# Nanobody variants against a cyanobacterial acyltransferase

The target was an acyltransferase family protein from Cyanophyceae.

Target sequence: MGSFAAFSANSALSWPPDPRTLAQLLLTLFQTEVWVEGKEHVPAGPLVVVSNHRSFLDAPVLIAGLDRPIRFACHYYLAQVPLLREIALALDCIPLKQGSRQQIHFFRQAQASLAAGVGVGIFPEGAEQITRETSPGEVGRFQPGFAHLALAAAVDPLPILPVAVWAQEEWRGMDIPMAFFRWFDPTEPRFQQEGGHPVVLYRRVVLRVGSPLWVGRKQRQGSRRERMQVIQELTAAAREQVRLGLAER

Starting nanobody, numbered sequentially: EVQLVESGGGLVQPGGSLRLSCAASGFTFNIWVASWVRQAPGKGLEWVATIDTSGMGTDYVDSVKGRFTISRDNAKKSLYLQMNSLRAEDTAVYYCAADQMMMRIEPKASVYRGQGTLVTVSS

Predicted starting complex, target first:
């Protein structure tokens, strides 16, 4: 096949498809159109992508829109639910569950992927943000884990790329009862609550790429206190870039 | 056993050319995103170039664009870096690296890096 530059030729559809191809197929299935503003801000090479998070479609949207190999952190409950597990594996997500053991495993895999030239994506608002109803312009607090990752990574320099995922047009699916998720993961505290898990699907979404925050030897030098200040500054700057991207329009 | 073995490094004069090779064994190479990274003396690890599984999607650090070409031969399980118009600042140990896209749910390491090959650019 002579691809128009998007797909490799294959004899009958390669399996598994690469994550960018799968992301594009998922967006086609859900009829999601993706537009990118500020694409000139996307640095070459490995990067840490951070964004707001409202939908299961956010990782596919970012992978397809940025057109880069990016391994997103995904919540561990996806690994417990049939079909969702297979999708998360096909997207090459790195499973993450709250707890020190799972964070160490995620941290190791993320650092290794960065060293191999593959981007890592993190939704620093945490899993609780996606389980509650939110508006398109809303952004919560950012956890600093992505900044810790960037400072500890071997790659020098390494950019953190804040990206606002702004839903221009969306539709709301039926809530999924928390009881459904409890059947597959009865230990997850989030699923012990009453009610349903909201489902947001995008018709049109605009990625607004912020300015990269570079982590080099200067940011990594200094005392533990100085590095913690850098982490706090990076976390605040990344959130502000996302907030500004959501405030436009 | 998964192995990545770099070769083709050496001493070359400024303006010269070298071709680095990386032989992969012990895994299905064609499902791997592959990269070259380098480390100059006294410096951190710098990403140089990445090639996707198809061989069509490539990306380069700005300092090597137009001079270096990454390529792969999936049938030979090999990754290449053609380096032209070499400069003194290209002196480094070059590593090939690969991130395996796993079909399985196993949590085993999915990223490998070779031992490196030294490139020295000097008169």
């Amino acid at each position: 096949m002579g691809s128009f530059a998007a797909f490799s030729a294959n004899s009958a559809l390669s399996w598994p498809p690469d994550p960018r191809t799968l992301a594009q197929l998922l967006l086609t299935l859900f009829q999601t159109e993706v537009w990118v503003e500020g694409k000139e801000h996307v640095p070459a090479g490995p990067l840490v992508v951070v964004s707001n998070h409202r939908s299961f479609l956010d990782a596919p949207v970012l992978i397809a829109g940025l057109d880069r190999p990016i391994r997103f952190a995904c919540h561990y409950y996806l690994a417990q639910v049939p079909l969702l597990r297979e999708i998360a594996l096909a997207l090459d997500c790195i499973p993450l569950k709250q707890g020190s053991r799972q964070q160490i495993h995620f941290f190791r895999q993320a650092q290794a992927s960065l060293a191999a030239g593959v981007g890592v994506g993190i939704f620093p608002e945490g899993a609780e943000q996606i389980t509650r109803e939110t508006s398109p312009g809303e952004v919560g607090r950012f956890q600093p884990g992505f900044a810790h990752l960037a400072l500890a990574a071997a790659v020098d320099p390494l950019p953190i790329l804040p990206v606002a995922v702004w839903a221009q047009e969306e539709w709301r699916g039926m809530d999924i009862p928390m009881a459904f998720f409890r059947w597959f993961d009865p230990t997850e505290p989030r699923f012990q609550q009453e009610g349903g898990h909201p489902v947001v699907l995008y018709r049109r979404v605009v990625l607004r790429v912020g300015s990269p925050l570079w982590v080099g030897r200067k940011q990594r030098q200094g005392s533990r206190r100085e590095r913690m200040q850098v982490i706090q500054e990076l976390t605040a700057a990344a959130r502000e870039q996302v907030r500004l991207g959501l405030a436009e329009r | 056993e998964v192995q990545l073995v770099e070769s083709g490094g050496g001493l070359v004069q400024p303006g010269g050319s070298l071709r680095l090779s990386c032989a992969a064994s012990g895994f299905t190479f064609n499902i791997w995103v592959a990269s070259w990274v380098r480390q100059a003396p006294g410096k951190g690890l710098e990403w140089v170039a990445t090639i996707d599984t198809s061989g069509m999607g490539t990306d380069y650090v700005d300092s090597v664009k137009g001079r270096f070409t990454i390529s792969r031969d999936n049938a030979k399980k090999s990754l290449y870096l053609q380096m032209n118009s070499l400069r003194a600042e290209d002196t480094a140990v070059y590593y090939c690296a690969a991130d395996q896209m796993m079909m399985r749910i196993e949590p085993k390491a999915s990223v490998y890096r070779g031992q490196g090959t030294l490139v020295t650019v000097s008169s």

Every structure and binding effect described here was computed, not measured.

## CDR1 and the CDR3 loop

The first variant was S35D+A97Y. The binder's Ser35, in CDR1, had hydrogen-bonded to the backbone of target Ala116, and its Ala97, in CDR3, had rested against the same residue. The pair was predicted to impair binding severely. No reliable pose emerged. Perhaps this spot had little room for a charge or a ring, but neither substitution was tested alone.

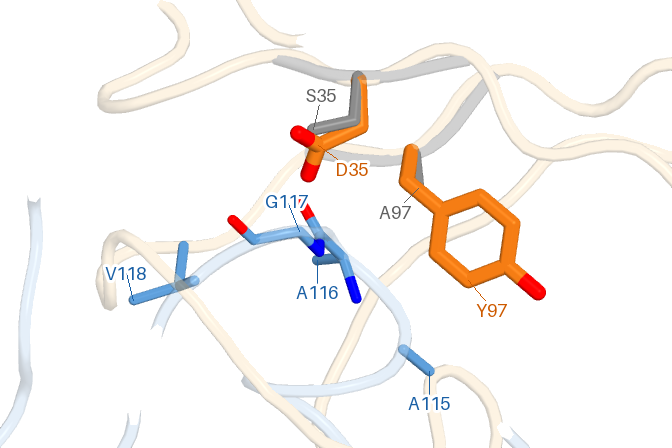
S35D+A97Y overlaid on the parent pose near target Ala116 and Val118, with old side chains gray, new ones orange and target residues blue. In every panel, a dashed line is a polar contact in that particular model; the discussion ignores those that don't recur across predictions.

V111L lengthened a CDR3 valine that had touched target Ala112. The calculation disfavored it and could not place the nanobody with confidence. Since both side chains are hydrophobic, size or shape was the likely problem.

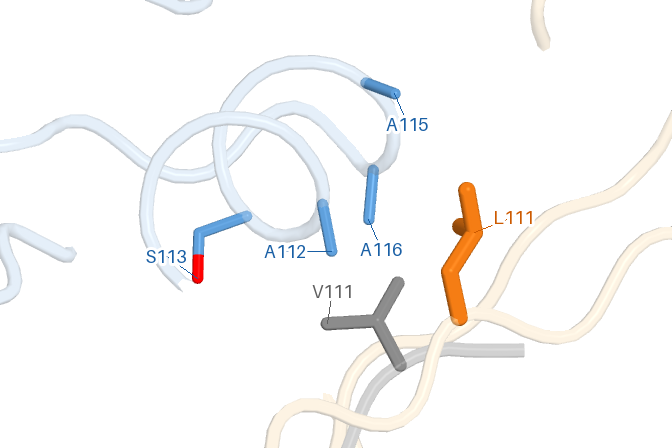
V111L beside target Ala112, Ser113 and Ala116.

Binder Met101 had lain against target Pro19, and M101N exchanged it for a short amide. This variant was a far poorer predicted binder. Its pose was uncertain, but asparagine probably could not replace methionine's nonpolar contact with the proline ring.

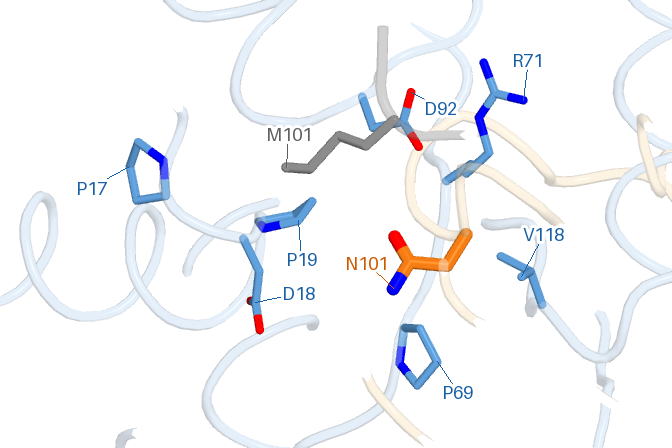
M101N overlaid on the parent pose near target Pro19 and Asp92.

I105V trimmed a CDR3 isoleucine that had contacted target Arg85 and Leu89. It was predicted to improve binding and entered the parent sequence, the best design so far. Valine kept only the Arg85 contact, so the contacts did not explain the gain.

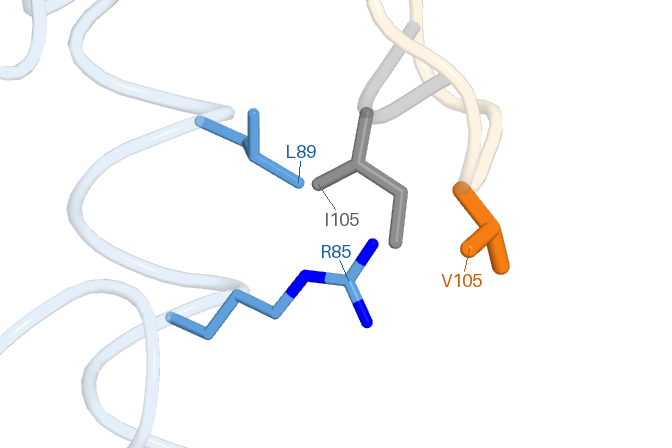
I105V next to target Arg85 and Leu89.

S35Y+D99E altered two polar binder residues: Ser35, bonded to the target's Ala116 backbone, and Asp99, salt-bridged to target Arg71 but close to the target's negative Asp92. The combination was computed to be highly unfavorable. No dependable pose was found. Glutamate preserved the charge, so added bulk at either site may have been responsible.

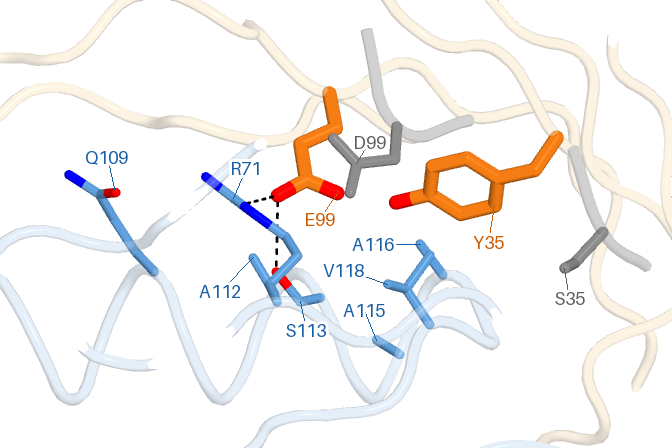
S35Y+D99E with target Arg71, Ser113 and Ala116.

Next came T53R+M101K+V105D. Binder Thr53 had hydrogen-bonded to target Asp18, while binder Met101 had touched target Ala90 and Asp92, and binder Val105 target Arg85. Together the substitutions were predicted to diminish binding sharply. Each new charge looked complementary to a nearby target residue, yet no convincing complex formed. Losing two hydrophobic side chains may have outweighed any attraction.

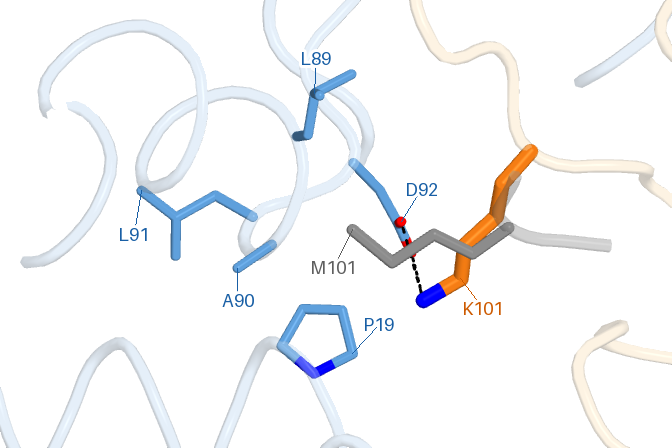
M101K near target Pro19, Ala90 and Asp92.

M103I+R104Y+V105E changed three consecutive CDR3 residues. Met103 had contacted target Pro16, Arg104 had grazed target Arg85, and Val105 had leaned on that same arginine. The calculation strongly disfavored the variant. Without a trustworthy pose, the effects of the branched chain, the ring and the acid could not be told apart.

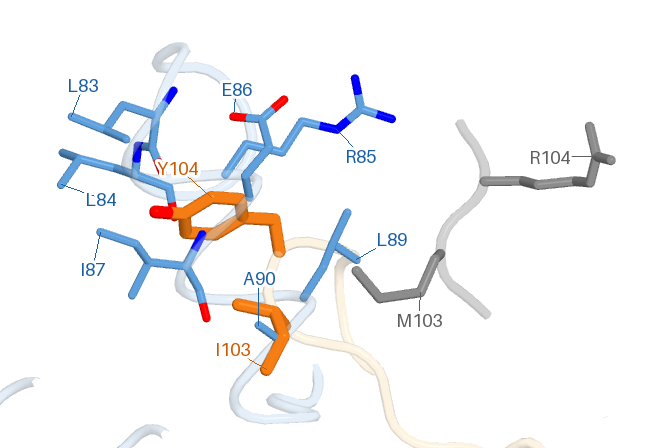
M103I+R104Y overlaid on the parent pose beside target Arg85, Leu89 and Ala90.

## CDR2 and the surface around target Arg71

D59F put an aromatic ring in place of a CDR2 aspartate that had sat against target Ala44. The result was a poorer predicted binder. Phenylalanine reached target Arg20, Arg68 and Pro69, the pose shifted, and binder Met103 lost target Pro16, although other contacts appeared. An acid probably suited this arginine-lined patch better.

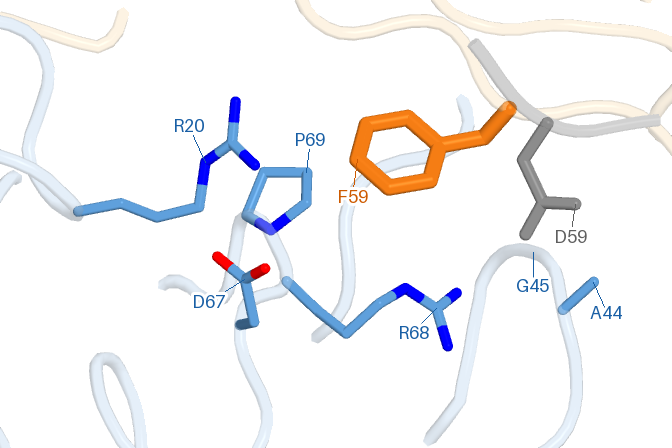
D59F among target Arg20, Ala44, Arg68 and Pro69.

W32S+S110Q replaced binder Trp32, which had no consistent partner, and binder Ser110, which had hydrogen-bonded to target Arg71. The pair was favored by the calculation, and both substitutions joined the parent sequence. Neither new residue engaged the target steadily, leaving the benefit unexplained by contacts.

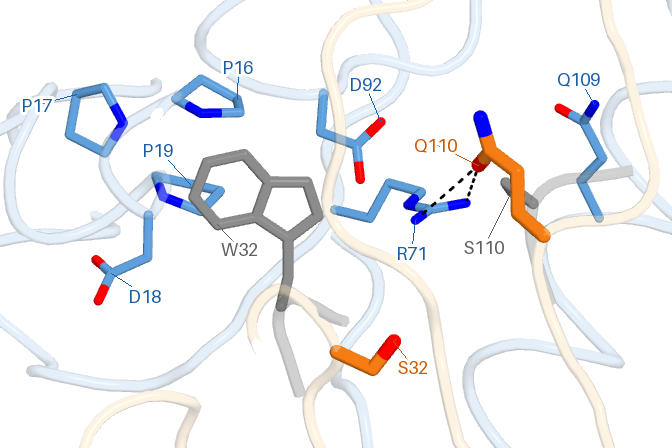
W32S+S110Q with target Pro16, Pro19 and Arg71.

F29Y+D99Y+Q110S followed. Binder Phe29 and Gln110 had made no lasting contacts. Binder Asp99 had paired with the target's Arg71, hydrogen-bonded to its Ser113 and touched its Val118, while lying near its Asp92. This variant was predicted to boost binding greatly and became the parent sequence.

The binder's new Tyr99 hydrogen-bonded to target Arg71 and Asp92 and packed against both, as well as target Val118. Binder Tyr29 met target Trp15, and neighboring binder Asn30 gained a backbone hydrogen bond to that tryptophan. The restored binder Ser110 had no steady partner. Relief of acid-to-acid repulsion and added aromatic packing plausibly both helped, though no substitution was isolated.

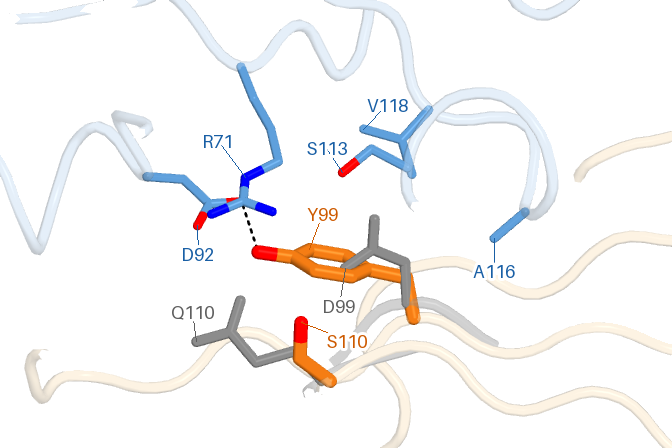
D99Y+Q110S with target Arg71, Asp92 and Val118.

## Around target Pro19 and Asp92

In S32Y+M101D, the outgoing serine had only brushed target Pro16, whereas the methionine had spanned target Pro16, Pro19, Ala90 and Asp92. The pair was computed to be very unfavorable. Binder Tyr32 found target Asp18, Pro19 and Pro69, but binder Asp101 sat beside the negative target Asp92, and CDR1 lost its contacts with target Trp15. Repulsion and lost packing probably both contributed.

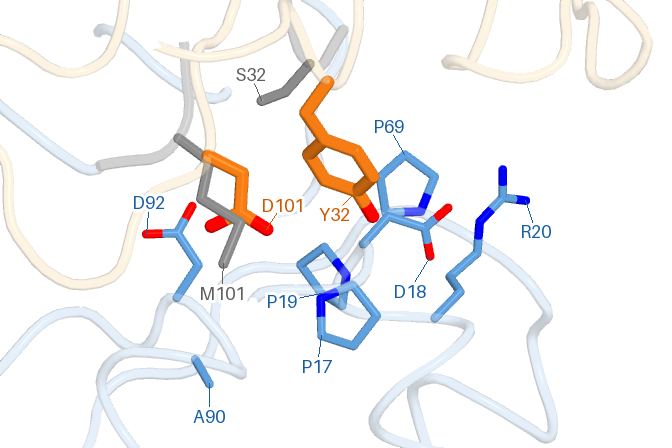
S32Y+M101D near target Asp18, Pro19 and Asp92.

D59L+Y99R+V111F involved three well-connected binder residues. Asp59 by now had a salt bridge to the target's Arg68, a hydrogen bond to its Gly45 backbone and contact with its Ala44. Tyr99 had linked target Arg71 and Asp92, and Val111 had rested on target Ala112 and Ala116. The set was predicted to impair binding heavily.

Binder Arg99 paired with target Asp92 but faced the like charge of target Arg71. The leucine touched only target Pro69, while the phenylalanine added target Ser113 and Val118. The pose moved and CDR1 let go of target Trp15, suggesting that the new packing came at the expense of the overall fit.

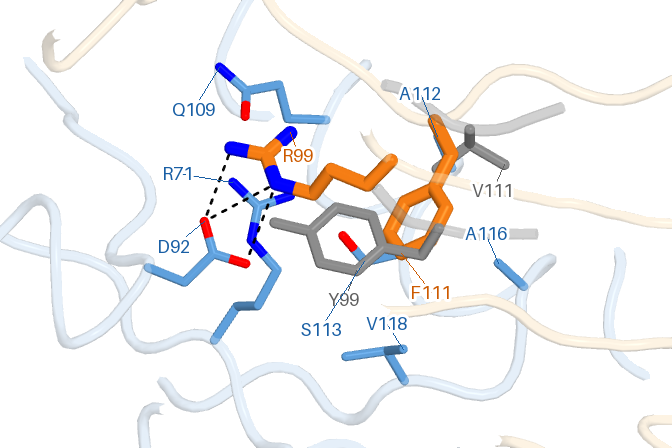
Y99R+V111F with target Arg71, Asp92, Ala112 and Ala116.

## Around target Leu89, Trp15 and Ala116

R104I removed the charge from a CDR3 residue that had only skimmed target Leu89. Predicted binding was essentially unchanged, and the parent sequence kept arginine. Isoleucine made the same marginal contact, while binder Val105 settled against target Leu89. Position 104 appeared to be peripheral.

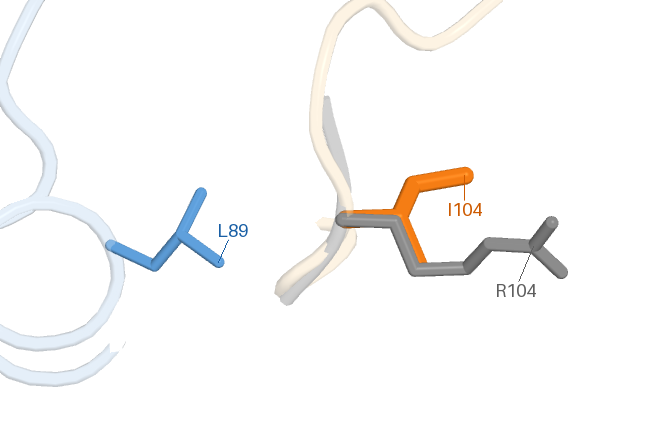
R104I beside target Leu89.

Before S54V+M103W+V111M, binder Ser54 had no regular partner, binder Met103 lay among target Trp15, Pro17, Leu89 and Ala90, and binder Val111 touched target Ala112 and Ala116. This variant was strongly disfavored by the calculation. The new valine reached target Asn10 and Ser11, and the new methionine added target Ser113 and Val118. The tryptophan gained target Pro16 but lost target Pro17 and Leu89. Larger side chains may have fitted less well despite the fresh contacts.

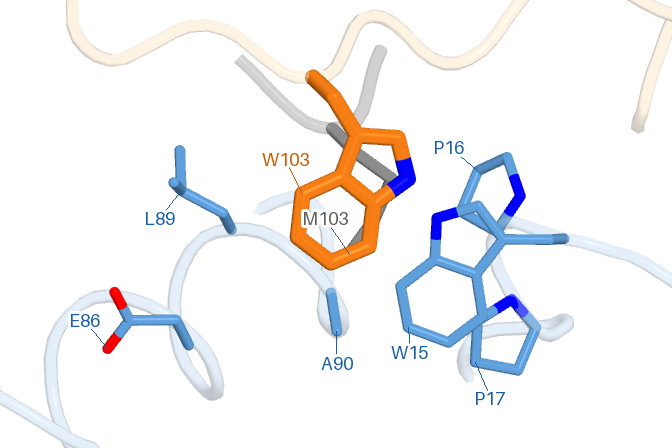
M103W among target Trp15, Pro16, Leu89 and Ala90.

Y29V+S35M+T50N replaced the binder's tyrosine on target Trp15, its serine bonded to target Ala116, and a threonine in light contact with target Gly117. It yielded a much poorer predicted binder. The pose was unresolved, but losing the aromatic ring and the serine hydroxyl was a plausible cause.

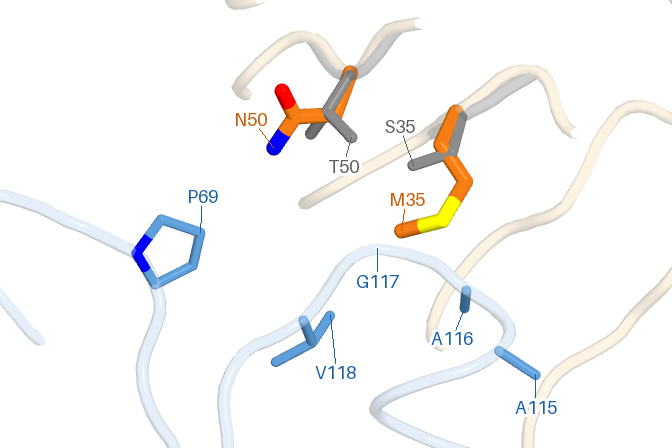
S35M+T50N overlaid on the parent pose near target Ala116 and Gly117.

V105L extended a binder valine that, in this parent sequence, only just reached target Leu89. The substitution was computed to be about neutral and was not kept. Leucine contacted target Ala79, Arg85 and Leu89, so extra packing here apparently offered little.

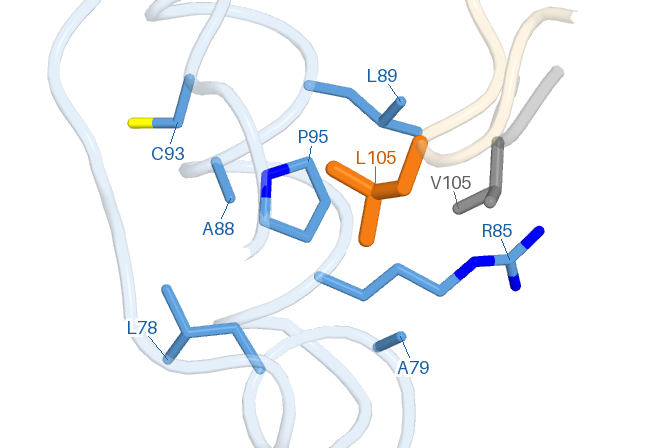
V105L with target Ala79, Arg85 and Leu89.

## The interface as a whole

The best design carried F29Y+W32S+D99Y+I105V and was a far better predicted binder than the start.

Final sequence: EVQLVESGGGLVQPGGSLRLSCAASGFTYNISVASWVRQAPGKGLEWVATIDTSGMGTDYVDSVKGRFTISRDNAKKSLYLQMNSLRAEDTAVYYCAAYQMMMRVEPKASVYRGQGTLVTVSS

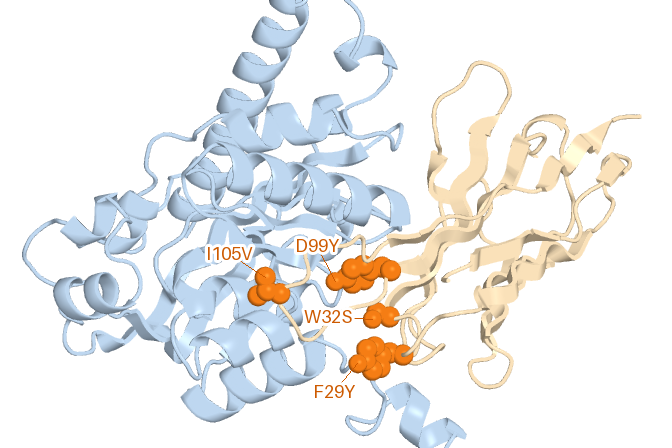
The final complex, with the target pale blue, the binder pale orange and the side chains that differ from the start as orange spheres.

The predictions favored tyrosine at binder position 99, where an uncharged ring with a hydroxyl could engage both target Arg71 and Asp92. It arrived together with binder Tyr29, against target Trp15. Flexible methionines at binder positions 101 and 103 covered the target's proline-rich loop and Ala90, with the clearest evidence for 101.

Around target Ala112 and Ala116, the calculations preferred compact binder residues: Ser35 for its hydrogen bond, and Ala97 and Val111 for packing. They also preferred binder Asp59 facing target Arg68, and valine or leucine at binder position 105. The binder's Val33, Leu45, Trp47 and Asp52 supplied further contacts but were never varied.

The predictions argued against enlarging binder positions 35, 97 or 111, placing polar or charged residues at 101, and making 59 hydrophobic. Only V111L, M101N and D59F supported those warnings individually; the remaining evidence came from combined substitutions.